Side-chain swaps in a nanobody against a nucleotidyltransferase domain protein

The target is a polymerase beta nucleotidyltransferase domain-containing protein from Enterobacterales, possibly a single domain of it: MKVADNKDIPLPGSVEIQPEFWLVIEDVVSRLTLSFHEIIHSIYVYGSVAEGRAKTGKSDLDMTIIFRQKLAQTTTEQLAKIHAELERNNSTVSKIDFDCGFLEEVLSQDNILSWGYWLKHHCRCVYGEDLSQYFQPFKPSRAIAVAVNGDFQQVLSRLITQMKMSSDVIKKQQLLCSAARKLIRSTNILRNEQDDEWPDSLNEHRNWFIARYPSLEKDIDDLMAIGTGGRGNLDDYEKRLITFASWLNAEFLRY

The starting binder is a nanobody (VHH): EVQLVESGGGLVQPGGSLRLSCAASGFTILLYNMYWVRQAPGKGLEWVSEIKKLTTDTKYADSVEGRFTISRDNAKNTLYLQMNSLRPEDTAVYYCAKGGGNSPLNGGAIDSRGQGTLVTVSS

Co-folded model of the target and the binder:
Amino acid sequence: MKVADNKDIPLPGSVEIQPEFWLVIEDVVSRLTLSFHEIIHSIYVYGSVAEGRAKTGKSDLDMTIIFRQKLAQTTTEQLAKIHAELERNNSTVSKIDFDCGFLEEVLSQDNILSWGYWLKHHCRCVYGEDLSQYFQPFKPSRAIAVAVNGDFQQVLSRLITQMKMSSDVIKKQQLLCSAARKLIRSTNILRNEQDDEWPDSLNEHRNWFIARYPSLEKDIDDLMAIGTGGRGNLDDYEKRLITFASWLNAEFLRY
Amino acid sequence: EVQLVESGGGLVQPGGSLRLSCAASGFTILLYNMYWVRQAPGKGLEWVSEIKKLTTDTKYADSVEGRFTISRDNAKNTLYLQMNSLRPEDTAVYYCAKGGGNSPLNGGAIDSRGQGTLVTVSS
Repeated sequence: MKVADNKDIPLPGSVEIQPEFWLVIEDVVSRLTLSFHEIIHSIYVYGSVAEGRAKTGKSDLDMTIIFRQKLAQTTTEQLAKIHAELERNNSTVSKIDFDCGFLEEVLSQDNILSWGYWLKHHCRCVYGEDLSQYFQPFKPSRAIAVAVNGDFQQVLSRLITQMKMSSDVIKKQQLLCSAARKLIRSTNILRNEQDDEWPDSLNEHRNWFIARYPSLEKDIDDLMAIGTGGRGNLDDYEKRLITFASWLNAEFLRY
Repeated sequence: EVQLVESGGGLVQPGGSLRLSCAASGFTILLYNMYWVRQAPGKGLEWVSEIKKLTTDTKYADSVEGRFTISRDNAKNTLYLQMNSLRPEDTAVYYCAKGGGNSPLNGGAIDSRGQGTLVTVSS
């Protein structure tokens, strides 16, 4: 493989954050910095709010908070109280999710494919010093694909368990849709190291997959149907998802 | 180093109760989703219960809803599973599990689990 020929994975877009969700972000940042100014390094937003596509009352506010050091137990309990207050005060979002990291952990070489990739390609800094500047843009690789989607069997198992916990047919359909989408994206773990494309959309993942596994076109199209509409027999869909996940795992292990 | 040590298992008659404990070290349990999972003889892992990070929000498998209660003691960094009205089908090795890895990418996956504690429900 020639050195430095691969294109960089795209950085997060600069789409304007919707004003009503920006107000929630400001409330969170203000409240957190009021209590934790000395120990917060930086705060980031990701997900639908960061991408400018959030829906009032339905979307979560997803945030990453990087502290300068590990939190004491009492400080963590204070954070939990503030989290509860912020959720009560901000009905614009359905939930507020805090993912907490510590500076030493985040900058560790051992975490470059998890924290480094995440901060560089998925997070938008809203407070403090943007740590993403310490990472070069990442290039497509199997290692990143595995770091992002190598958990597909655990995720599938959890979604099936949640589906069985629900009596709501609409909720069950949504969970199967999510599982199908995860499996389609997870096919990227089968990439060659020389491949410099980085699929983003479900269709891009599908097309890449079929190019390499043309005999499985029906199988991936079955998943696409589940992931885009969720019509049909729920038990049949579950079996197809489990079967495909099993195949994906077996094929990856041959590498 | 992350460690999870389960205790409190044993032999109990149907209809009885047990309280499982999971002592955690190397991380603060309040910052992570925490789970109880179990494995019955000859079966795969079954998710039993979840308590969401930073909150008191809990979820349970249908098979244990109303009988089992997950909780945590933040001061002791310890997770609990109170199991009431036990049935023979609850017989399994019970594992305490930490969710989320080193980043938000792994938030839904089980990161670590302990060695387990055996619960046997039989007359």

The site spans helices and strands of the target. The nanobody's CDR1 and CDR2 loops meet the helix carrying target Thr76, Leu79 and Ala80, along with the strand residues from Lys95 to Cys100. CDR3 lies against target Ser114, Trp115 and Trp118, and the framework reaches target Arg158 and Met165. Residues are numbered sequentially along each chain, without an antibody numbering scheme.

All structures and outcomes here are computed predictions, and none has been checked by experiment. Each candidate makes one swap in the best design so far, called the reference, and is compared with it.

Q: In CDR3, Asn102 forms a backbone hydrogen bond with target Trp115. What does Asn102→Ile do?

A: The candidate ranks far worse, and the starting design remains the reference. The variant cannot be placed reliably on the target, so there are no new contacts to explain the drop.

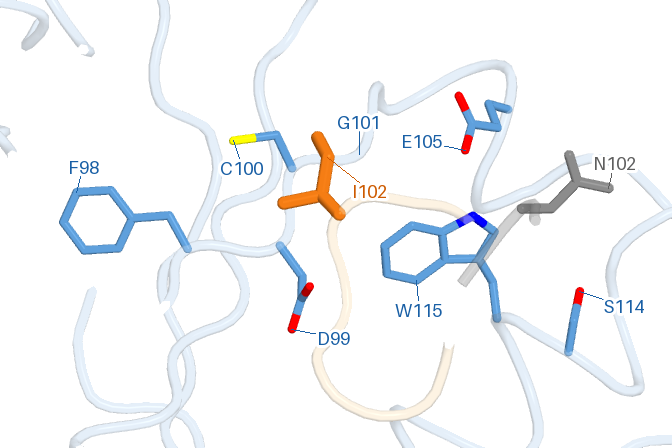
Asn102→Ile, laid onto the earlier pose near target Glu105, Ser114 and Trp115, with the old side chain gray, the new one orange and target residues blue. Here and below, any dashes link polar atoms that lie close in one sampled model; the text goes by what most predictions agree on, which may be fewer bonds.

Q: Leu31 in CDR1 rests against target Thr76 and Cys100. How does Leu31→Pro fare?

A: It is predicted to impair binding severely, and the nanobody's position becomes uncertain. Proline lacks leucine's reach and restricts the backbone, so it may both give up the nonpolar contact and distort the loop.

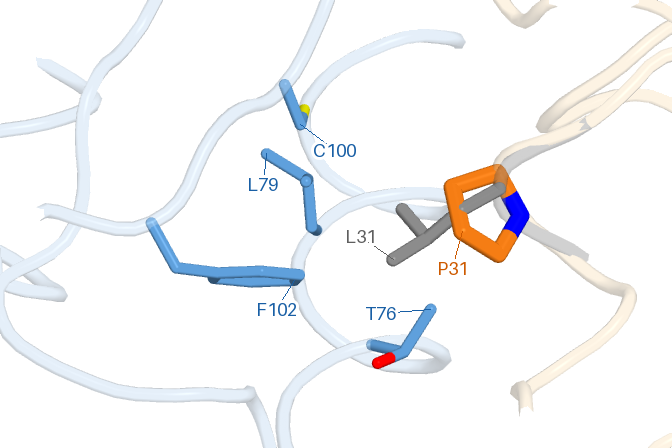
Leu31→Pro, overlaid on the earlier pose beside target Thr76, Leu79, Cys100 and Phe102.

Q: Leu54 in CDR2 sits in a hydrophobic patch made by target Leu79, Ala80 and Phe98. What follows from Leu54→Phe?

A: This candidate ranks worse, so leucine stays. No dependable arrangement of the complex emerges. Phenylalanine is also hydrophobic, which suggests that its larger, flat ring is a poorer match for the shape of the patch.

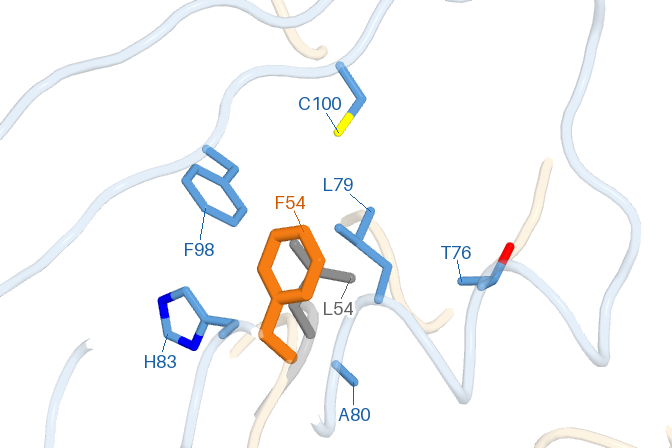
Leu54→Phe with target Leu79, Ala80, His83 and Phe98.

Q: Leu30 in CDR1 lies along the target helix at Thr76, Glu77 and Ala80. What happens with Leu30→Gly?

A: The swap ranks far worse and is dropped. The prediction does not settle on a trustworthy binding mode. Glycine removes the side chain that covers this part of the helix, and it probably loosens the loop as well.

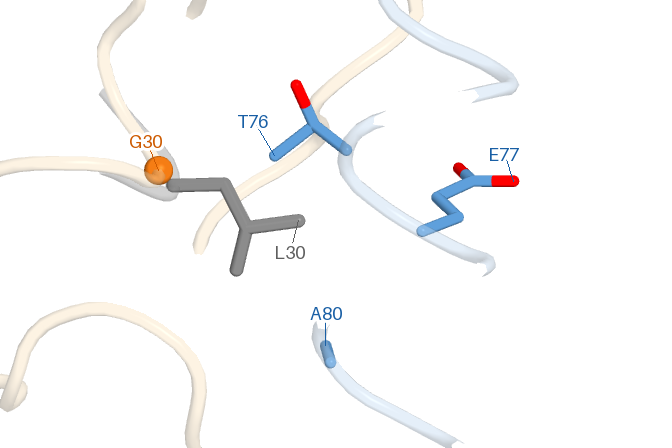
Leu30→Gly beside target Thr76, Glu77 and Ala80.

Q: Lys53 in CDR2 forms a salt bridge with target Asp99. What is the effect of Lys53→Asp?

A: Predicted binding is greatly impaired, and the reference stands. The modelled placement is too uncertain to read contacts from, but the likely cause is that an attractive charge pair becomes two negative charges close together.

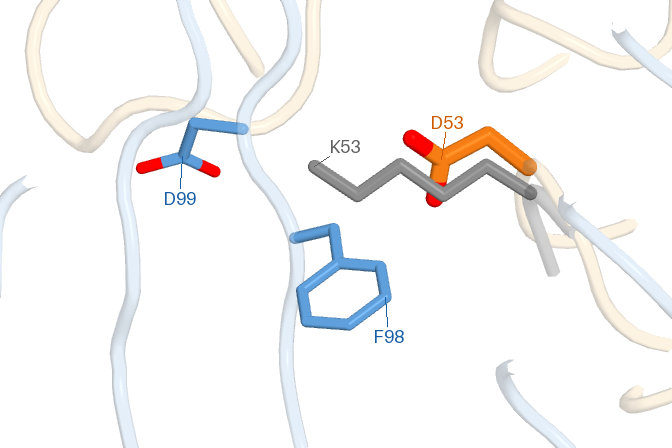
Lys53→Asp with target Phe98 and Asp99.

Q: Thr28 in CDR1 touches target Thr76. Where does Thr28→Gln rank?

A: It ranks better and becomes the reference. Gln28 keeps the contact with target Thr76 and adds hydrogen bonds to that residue and to the backbone of target Leu71. The longer side chain seems to carry its amide to polar partners that threonine cannot bond with.

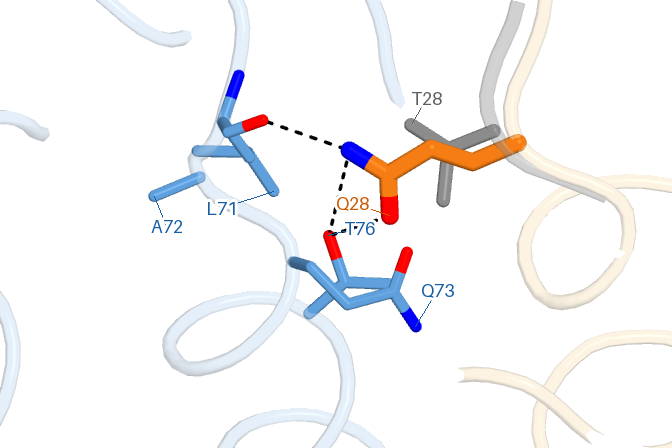
Thr28→Gln among target Leu71, Ala72, Gln73 and Thr76.

Q: With Gln28 in place, the nanobody's Asn102 is modelled against target Glu105. What does Asn102→Ile do in this setting?

A: Here it is predicted to improve binding, and the new reference carries both Gln28 and Ile102. The isoleucine nestles against target Ser114, Trp115 and Trp118, while the neighbouring binder residue Ser103 trades its contact with Trp115 for a hydrogen bond to target Asp99. A nonpolar side chain plausibly suits the tryptophan rings. Yet the same swap ranks far worse in the starting design, so the benefit depends on context, and the contacts do not reveal how Gln28 makes that difference.

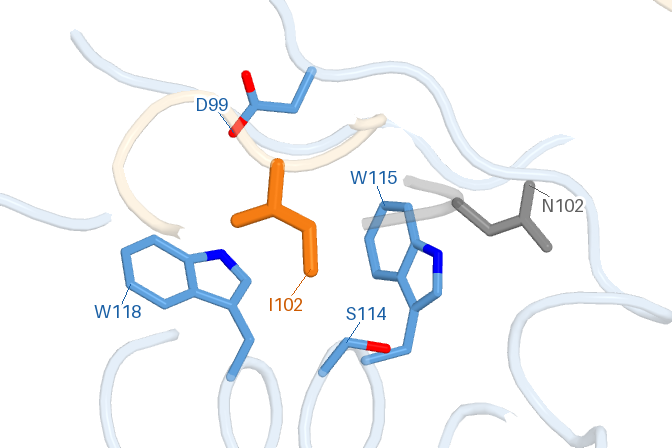
Asn102→Ile, with the old binder laid onto the new pose, near target Asp99, Ser114, Trp115 and Trp118.

Q: Lys53 now hydrogen-bonds to the backbone of target Phe98 as well as pairing with Asp99. What comes of Lys53→Ile?

A: The candidate ranks far worse and is set aside. Ile53 only grazes target Phe98, and both polar links disappear. Framework Asp62 gains a hydrogen bond to target Ser166 and a salt bridge with Lys171, which evidently do not compensate. Since acidic and nonpolar replacements both do badly, lysine's long reach and positive charge probably matter in themselves.

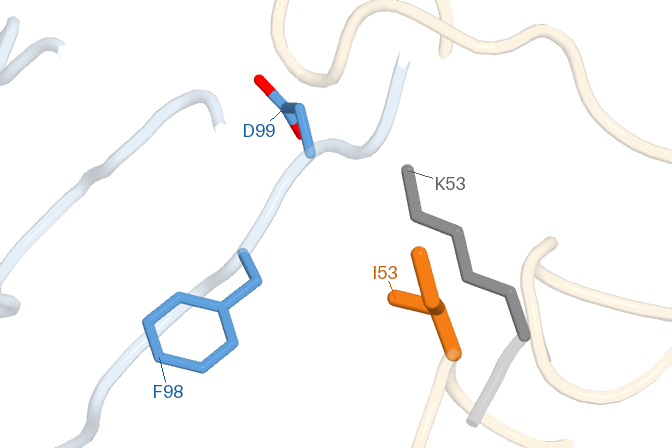
Lys53→Ile next to target Phe98 and Asp99.

Q: Ile102 lies against target Ser114, Trp115 and Trp118. How does Ile102→Arg compare?

A: It ranks worse, so Ile102 is kept. Arg102 forms a salt bridge with target Glu105 and still meets Trp115, but leaves Ser114 and Trp118. Elsewhere, binder Ile110 gains a backbone hydrogen bond with target Gln154, while binder Lys52 loses its salt bridge to Asp97 and binder Ser103 its hydrogen bond to Asp99. The gains appear to be worth less than the lost packing and the lost links to the target strand.

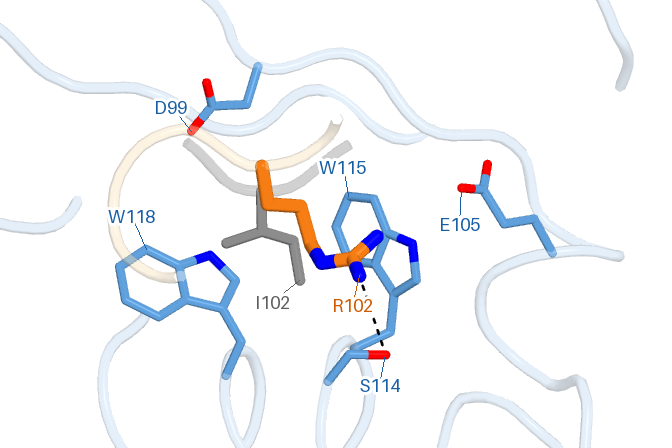
Ile102→Arg with target Asp99, Glu105, Ser114, Trp115 and Trp118.

Q: Leu31 still contacts target Thr76 and Cys100. What about Leu31→Asn?

A: A large loss of binding is predicted, and the swap is not carried forward. The complex has no reliable geometry. Asparagine is close to leucine in size, so its polar amide is the likely problem at a largely nonpolar spot.

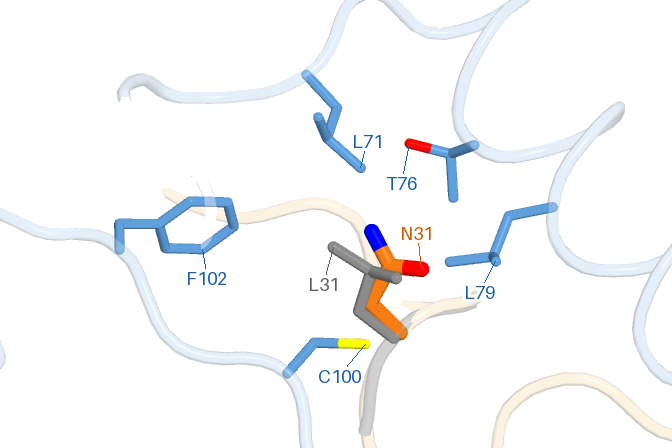
Leu31→Asn, superimposed on the earlier pose, with target Leu71, Thr76, Leu79, Cys100 and Phe102.

Q: At that same contact with target Thr76 and Cys100, what does Leu31→Phe give?

A: It ranks far worse than the reference, again without a convincing placement. Hydrophobicity alone is apparently not enough. Taken with proline and asparagine, the result suggests that this spot needs leucine's size and shape along with its nonpolar character.

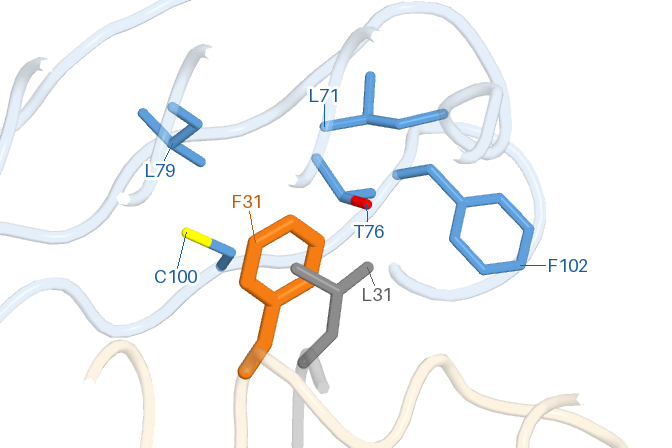
Leu31→Phe among target Leu71, Thr76, Leu79, Cys100 and Phe102.

Q: Glu50 in CDR2 makes only a glancing contact with target Gln162. How does Glu50→Tyr turn out?

A: The swap is predicted to impair binding, and glutamate stays. Tyr50 does settle against target Arg158, so the contacts alone do not explain the result. One possibility is that a negative charge near that arginine is more useful than a ring against it.

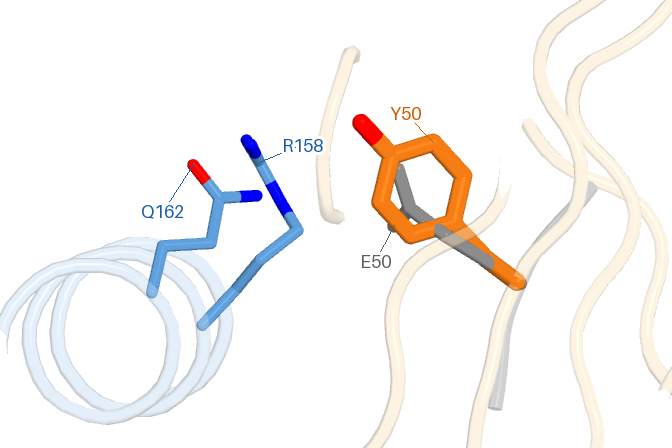
Glu50→Tyr with target Arg158 and Gln162.

Q: Leu54 remains against target Leu79, Ala80 and Phe98. What is the result of Leu54→Ile?

A: The candidate ranks far worse, leaving the reference unchanged. Its position on the target is unresolved. Isoleucine has the same atoms as leucine but branches closer to the backbone, so this result, like that for phenylalanine, points to a patch that is selective about shape.

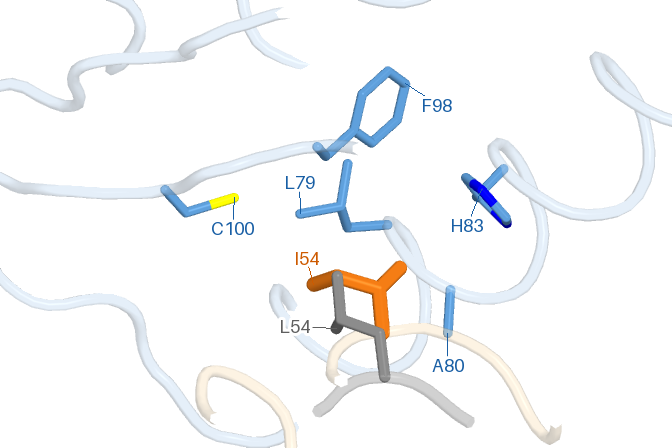
Leu54→Ile beside target Leu79, Ala80, His83, Phe98 and Cys100.

Q: In the reference, Gly108 of CDR3 just brushes target Gln154 and Arg158. What does Gly108→Lys change?

A: It ranks worse, and glycine is retained. Lys108 reaches target Asp151 but forms no salt bridge with it. The contact does not account for the decline, though the loop may need glycine's flexibility, or a positive charge may sit poorly near target Arg158.

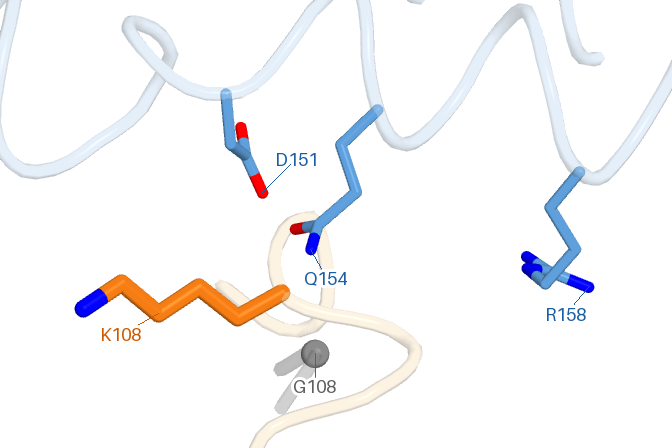
Gly108→Lys with target Asp151, Gln154 and Arg158.

Q: Gly101 in CDR3 is in faint contact with target Asp99, Cys100 and Trp115. How does Gly101→Pro fare?

A: Predicted binding improves, and the swap joins the reference. Pro101 rests against target Trp115. Its ring offers a nonpolar surface that glycine lacks, and it may also steady CDR3 in the bound shape.

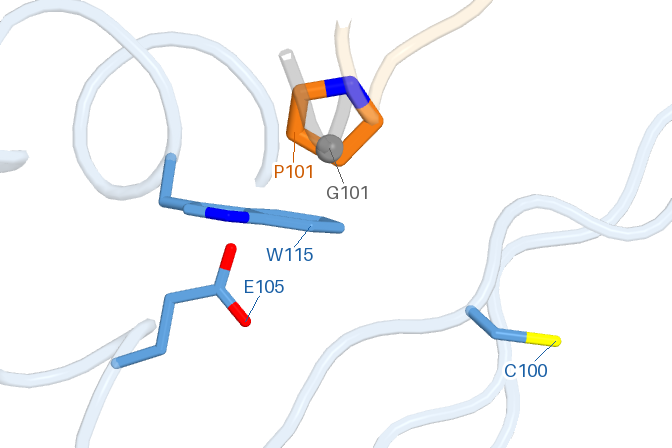
Gly101→Pro in the binder, near target Cys100, Glu105 and Trp115.

The best design overall combines Thr28→Gln, Gly101→Pro and Asn102→Ile. It ranks far better than the start, and its interface is predicted with confidence.

Its sequence is: EVQLVESGGGLVQPGGSLRLSCAASGFQILLYNMYWVRQAPGKGLEWVSEIKKLTTDTKYADSVEGRFTISRDNAKNTLYLQMNSLRPEDTAVYYCAKGGPISPLNGGAIDSRGQGTLVTVSS

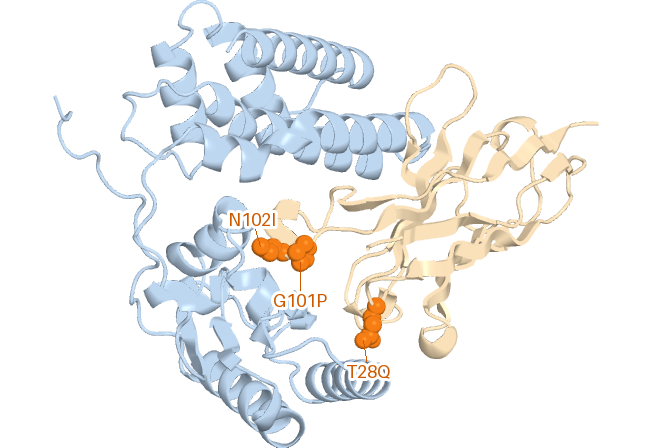
The whole final complex, with the target pale blue, the binder pale orange and the side chains that differ from the start as orange spheres.

The predictions favor a binder that meets the target surface around Thr76, Leu79, Ala80, Phe98 and Cys100 with leucines at positions 30, 31 and 54. Every replacement tried there ranks lower, even the hydrophobic ones. Beside these, they favor long polar side chains: Gln28 to reach target Leu71 and Thr76, and Lys53 to engage target Asp99 and the Phe98 backbone.

In CDR3, they favor nonpolar side chains against target Trp115 and Trp118, with Pro101 and Ile102 joining Pro104 and Leu105, although both gains are seen only with Gln28 present. The final model also pairs binder Asp57 with target Lys95, binder Asp62 with target Lys171, and binder Trp47 with target Arg158, but no swap tests these positions.

The changes to avoid, by the same predictions, are removing the positive charge at binder position 53, reshaping or shortening the leucines, and trading Ile102 for arginine. Tyrosine at 50 and lysine at 108 are also disfavored, even though each makes a firmer contact than the residue it replaces.